# Designing a minibinder for aminoglycoside phosphotransferase

The target is aminoglycoside phosphotransferase: MTDGEATDGDATDGEVTAEGITARYYETESERVLTFEKGGSTAAVAQNREGYAMLKVRPTADGDELERYYGFDMALDHAAELLGVPPHDLPIPEDAADMGM

The starting binder is: SKAWRKEYREKQREFMKNIELSDKEVDETAKKLGMEPKNEEEREEYREPVKIFLFMKQLIKELKEEGKEEEIEELLKSLEKQPKVQEELKKVLQ

All structures here are computed, and the effect of each change is inferred from prediction rather than measured.

## The first helix and the central contacts

Q: Are glutamine in place of Arg9 and glycine in place of Lys81 likely to make the binder stickier?

A: Yes, it is predicted to be stickier, and both changes carry forward. On the binder's first helix, Gln9 trades salt bridges with target Asp77 and Glu81 for a hydrogen bond to the latter. In a binder loop, Gly81 gives up lysine's contacts with target Met101 and forms a backbone-to-backbone hydrogen bond with target Gly100. This mutant alone cannot separate their effects.

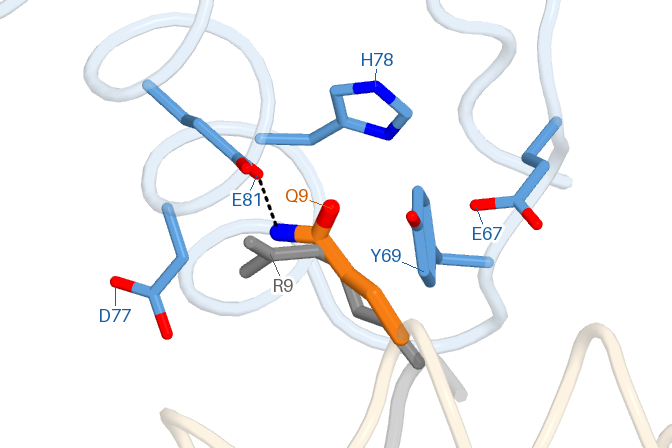
Glutamine (orange) in place of binder Arg9 (gray), with target residues including Asp77, His78 and Glu81 in blue. Here and below, any dashes link polar atoms that lie close in one sampled model; a bond that most other predictions lack is treated as absent in the text.

Q: How would binding shift if the binder took on threonine in place of Glu48?

A: It is not expected to shift, so Glu48 stays. Both residues rest against target Arg68 from the third helix. Threonine removes a negative charge near target Glu65, but binder Arg13 loses its salt bridge to target Glu67, perhaps offsetting any benefit.

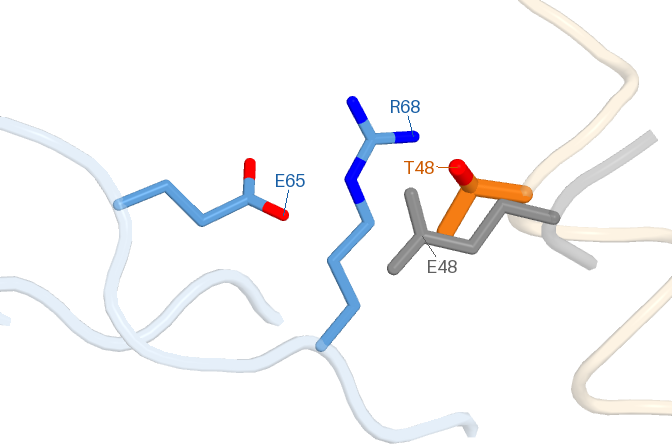
Threonine in place of binder Glu48, with target Glu65 and Arg68.

Q: Would arginine in place of binder Gln9, lysine in place of Met56 and proline in place of Glu80 disrupt binding?

A: Yes, predicted binding is far worse, and the mutant is dropped. It cannot be placed reliably on the target, so its contacts are unknown. Putting a charge where Met56 lay against target Tyr70 may be costly, as may stiffening a loop with proline.

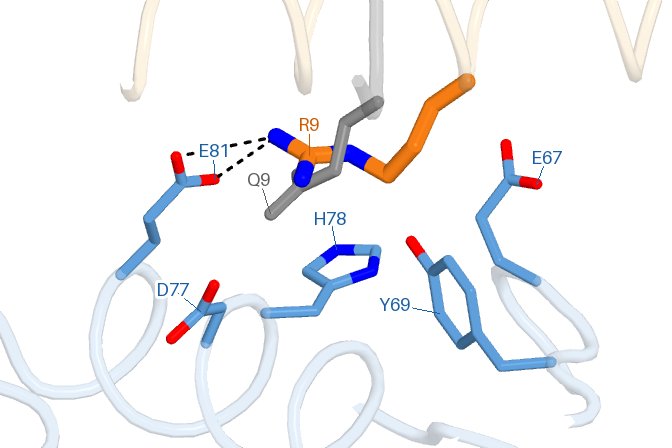
Arginine in place of binder Gln9, with target Asp77, His78 and Glu81.

Q: Claim: isoleucine in place of Met56 with aspartate in place of Gln82 makes a better binder than the best design so far. Agree or disagree?

A: Disagree; it is predicted to bind worse and is set aside. Ile56 still meets target Tyr70, but Asp82 loses glutamine's packing and backbone hydrogen bond there, only grazing target Tyr52. The bond from binder Gly81 to target Gly100 also goes. Aspartate may be too short to anchor this loop.

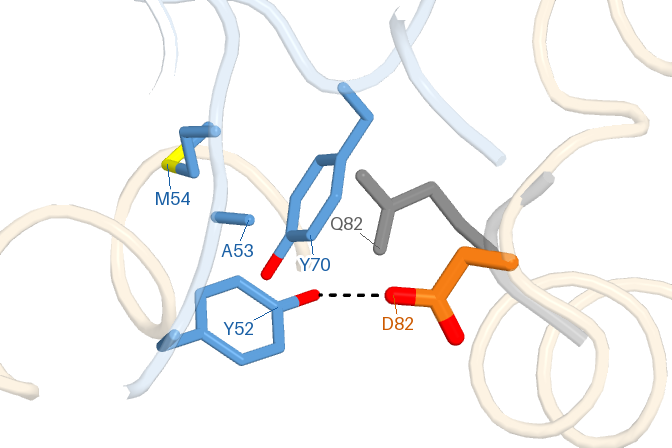
Aspartate in place of binder Gln82, with target Tyr52, Ala53 and Tyr70.

Q: Briefly, what is the expected effect of arginine in place of binder Gln9 alone?

A: Essentially none is expected, so Gln9 stays. Arginine regains salt bridges with target Asp77 and Glu81, while binder Arg5 loses its bridge to Asp77. This suggests that Gly81 drove the first mutant's gain, and that Arg9 alone did not cause the third mutant's steep fall.

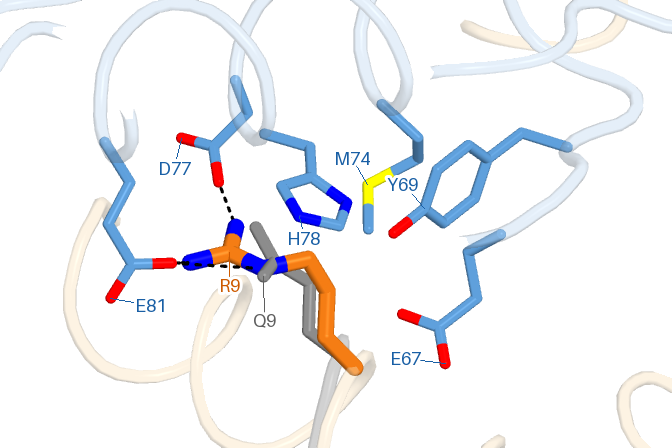
Arginine in place of binder Gln9, with target Tyr69, Asp77, His78 and Glu81.

## Around the target's Phe72 to Glu81 helix

Q: Is aspartate in place of Ser78 likely to make the binder stickier?

A: Yes, it is modelled as stickier, and Asp78 is kept. Serine, on the fourth helix, only brushes target residues 71 to 74. Aspartate sits against target Gly71 and Asp73 and hydrogen-bonds to the backbone of Phe72, Asp73 and Met74. Exposed backbone NH groups at the start of a helix suit a carboxylate, which probably outweighs repulsion from target Asp73.

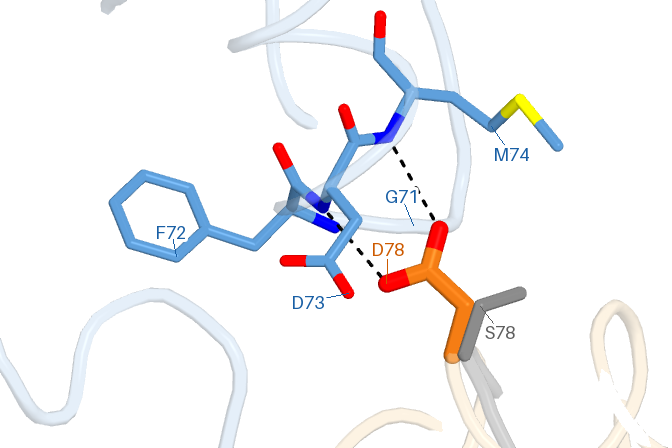
Aspartate in place of binder Ser78, with target Gly71, Phe72, Asp73 and Met74.

Q: How would binding shift if the binder took on tyrosine in place of Arg5, arginine in place of Gln9 and lysine in place of Glu70?

A: It is predicted to strengthen, and all three carry forward. Tyr5 loses arginine's salt bridge to target Asp77 but lies across target Asp73, Met74 and Asp77. Arg9 bridges to target Asp77 and Glu81, while Lys70 makes no lasting contact. Tyrosine packing beside one arginine may suit this acidic helix, though no change is isolated here.

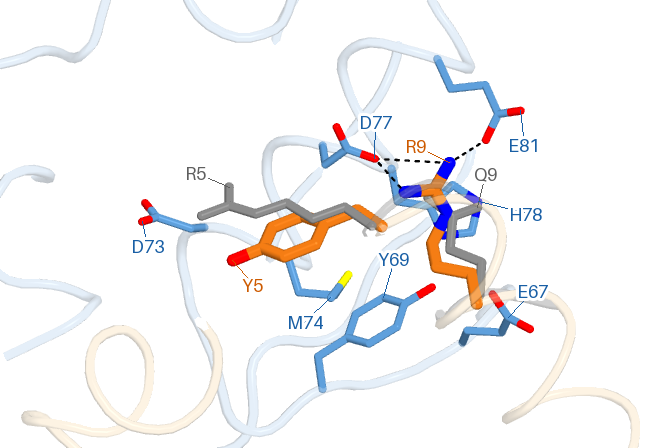
Tyrosine in place of binder Arg5 and arginine in place of Gln9, with target Asp73, Met74, Asp77 and Glu81.

## The rim and the hydrophobic patch

Q: Would lysine in place of binder Glu80 disrupt binding?

A: No, predicted binding looks undisturbed, and Glu80 stays. This loop position skims target Met101 before and Gly100 after, probably too lightly for its charge to matter.

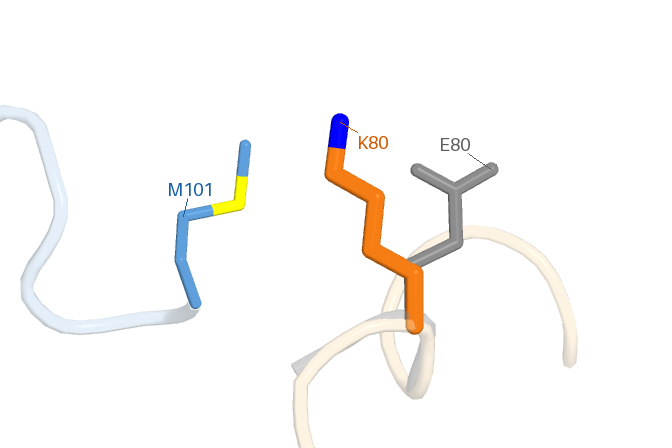
Lysine in place of binder Glu80, with target Met101.

Q: Claim: serine in place of Lys2 with leucine in place of Tyr8 improves the binder. Agree or disagree?

A: Disagree; computed binding is about equal, and neither is kept. Binder position 2 remains at the fringe. On the first helix, Leu8 retains tyrosine's contact with target Met74 but loses target Tyr69, suggesting that the latter contact is dispensable.

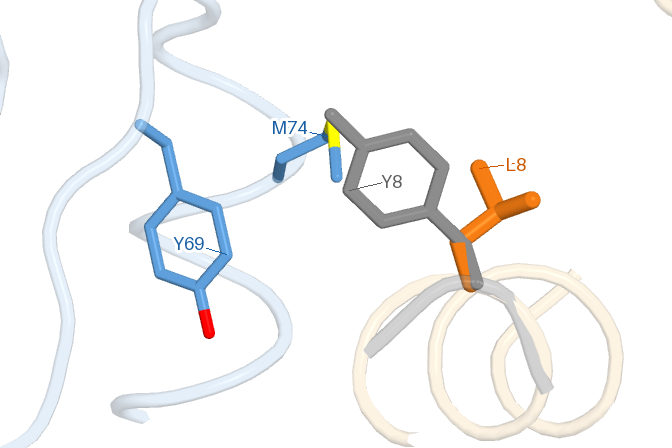
Leucine in place of binder Tyr8, with target Tyr69 and Met74.

Q: What is the expected effect of leucine in place of binder Tyr8, alanine in place of Lys51 and lysine in place of Glu80?

A: Binding is expected to stay about level, so none is adopted. Leu8 again touches only target Met74, and Lys80 now leans on target Met101 with no evident net benefit. Binder position 51, on the third helix, has no stable contact either way.

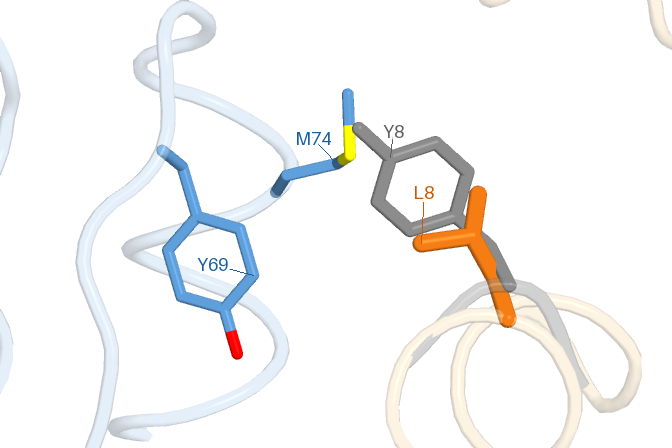
Leucine in place of binder Tyr8, shown with target Tyr69 and Met74.

Q: Are tyrosine in place of Glu69 and isoleucine in place of Leu75 likely to make the binder stickier?

A: No, predicted binding is about unchanged, and neither is kept. Both sit on the fourth helix, where position 69 never settles against the target and position 75 loses only a faint touch on target Met74. Binder Tyr8 also parts from target Tyr69, apparently at little cost.

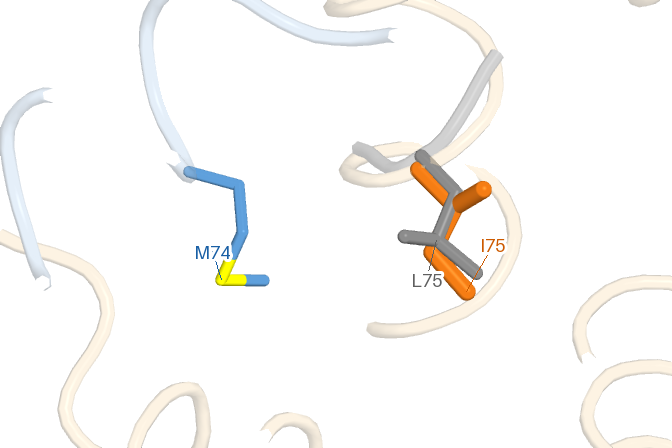
Isoleucine in place of binder Leu75, with target Met74.

Q: How would binding shift if the binder took on methionine in place of Arg9, glutamate in place of Ile52 and tyrosine in place of Val85?

A: It is predicted to weaken greatly, and the mutant is discarded. No trustworthy bound arrangement emerges, leaving only the old contacts as clues. Methionine cannot make Arg9's salt bridges. Glutamate brings charge where Ile52 nestled among target Met54, Arg68 and Tyr70, and tyrosine may crowd Val85's place against that same Tyr70. Any of these could contribute.

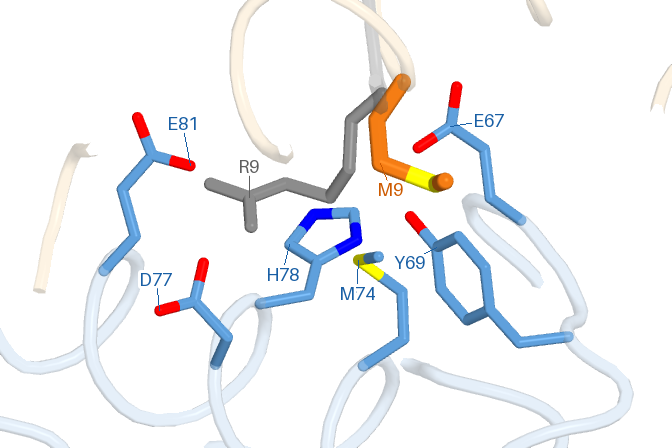
Methionine in place of binder Arg9, with the mutant laid onto the earlier design's pose beside target Asp77, His78 and Glu81.

Q: Would serine in place of binder Lys2 with lysine in place of Glu80 disrupt binding?

A: No, modelled binding holds about steady, and the best design so far stands. Both loop positions keep only glancing contacts, Ser2 with target Asp77 and Lys80 with target Gly100 and Met101.

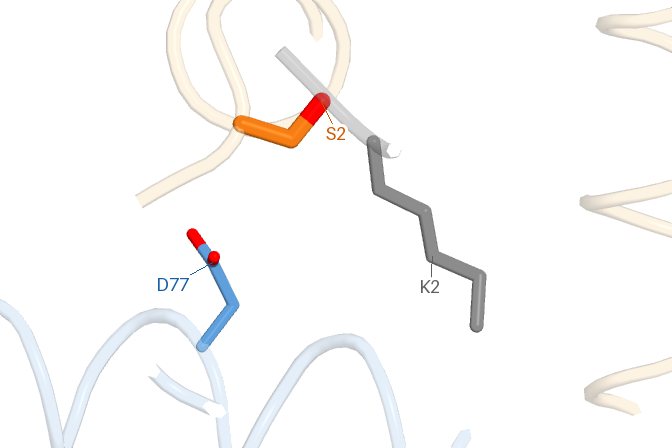
Serine in place of binder Lys2, with target Asp77 and the old binder laid onto the new pose.

Q: Claim: serine in place of Lys2 alone makes a better binder. Agree or disagree?

A: Disagree; it is predicted to be about equal, so Lys2 stays. A faint touch moves from target Asp73 to Asp77. Binder Arg9 loses its packing against target Met74, as in several other neutral mutants, so that contact seems minor.

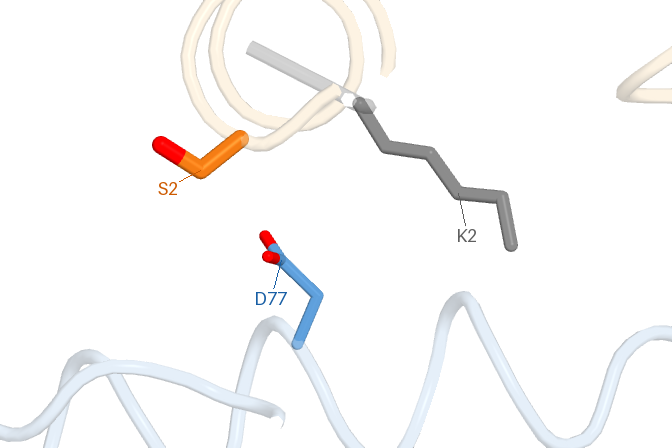
Serine in place of binder Lys2 near target Asp77, with the old binder overlaid on the new pose.

## Around target Ala53 and Tyr70

Q: In short, what is the expected effect of tyrosine in place of binder Arg9, glutamine in place of Glu48 and valine in place of Gln82?

A: They are expected to diminish binding and are not kept. Tyr9 retains only target His78, losing both salt bridges. Val82 still touches target Tyr70 but lacks glutamine's hydrogen bonds to the backbone of target Ala53 and Tyr70. Gln48 gains a hydrogen bond to target Arg68, apparently too little to compensate.

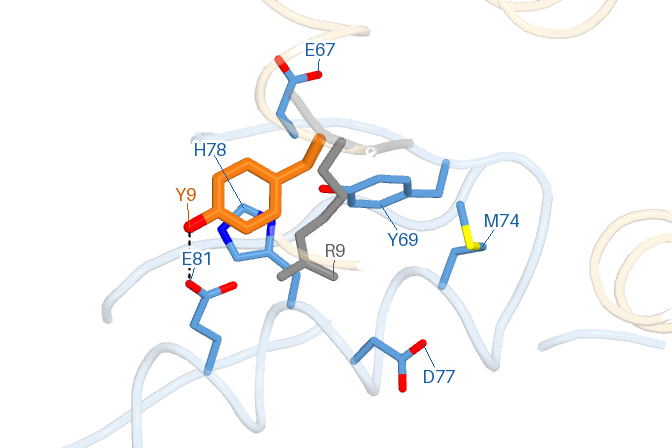
Tyrosine in place of binder Arg9, with target Asp77, His78 and Glu81.

Q: Are lysine in place of Glu44, asparagine in place of Gln82 and phenylalanine in place of Val85 likely to make the binder stickier?

A: No, it is predicted to be less sticky, and the changes are dropped. Position 44 has no steady contact, and Phe85, on the fifth helix, meets target Tyr70 as valine did. Asn82, one carbon shorter than glutamine, loses both hydrogen bonds to the target backbone, a plausible cause.

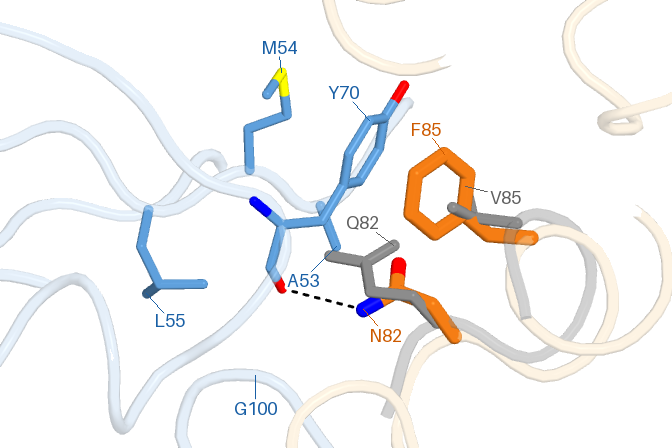
Asparagine in place of binder Gln82 and phenylalanine in place of Val85, with target Ala53, Met54 and Tyr70.

Q: How would binding shift if the binder took on lysine in place of Arg13, serine in place of Glu45 and isoleucine in place of Gln82?

A: It is expected to weaken, so none carries forward. Lys13 loses the salt bridge to target Glu67, and Ser45 sheds only slight contacts. Ile82 lies against target Tyr52 and Tyr70, but its side chain cannot hydrogen-bond. The lost polar contacts at either 13 or 82 could explain the decline.

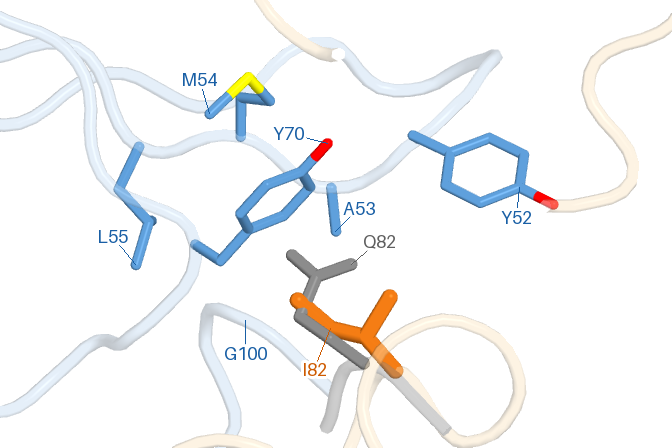
Isoleucine in place of binder Gln82, with target Tyr52, Ala53 and Tyr70.

## The whole interface

The best design overall is the seventh mutant, which differs from the start by Tyr5, Lys70, Asp78 and Gly81 and is predicted to bind far better.

Its sequence is: SKAWYKEYREKQREFMKNIELSDKEVDETAKKLGMEPKNEEEREEYREPVKIFLFMKQLIKELKEEGKEKEIEELLKDLEGQPKVQEELKKVLQ

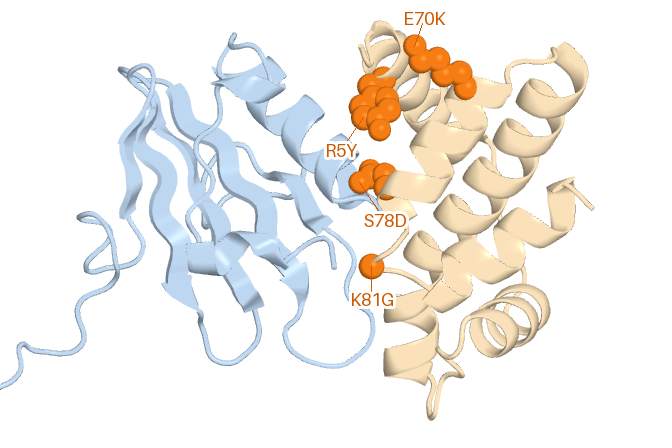
The final complex, with the target pale blue, the binder pale orange and side chains that differ from the start as orange spheres.

The predictions favor a hydrophobic cluster around target Tyr70 and Met54, supplied by binder Pro49, Ile52, Phe53, Leu79 and Val85. They also favor hydrogen bonds to the target's backbone, from aspartate at binder position 78 (the clearest single gain), glycine at 81 and glutamine at 82. Along the first helix, the favored combination is tyrosine at 5 for packing, with arginines at 9 and 13 facing target Asp77, Glu81 and Glu67, although glutamine at 9 does about as well in an earlier design. Binder positions 2, 8, 48, 51, 69, 75 and 80 tolerate the changes tried.

The predictions argue against charges at binder positions 52 and 56 and against shorter or nonpolar replacements for Gln82. Each warning comes from mutants with several changes, but the last recurs most often: all four mutants lacking Gln82 are predicted to bind worse.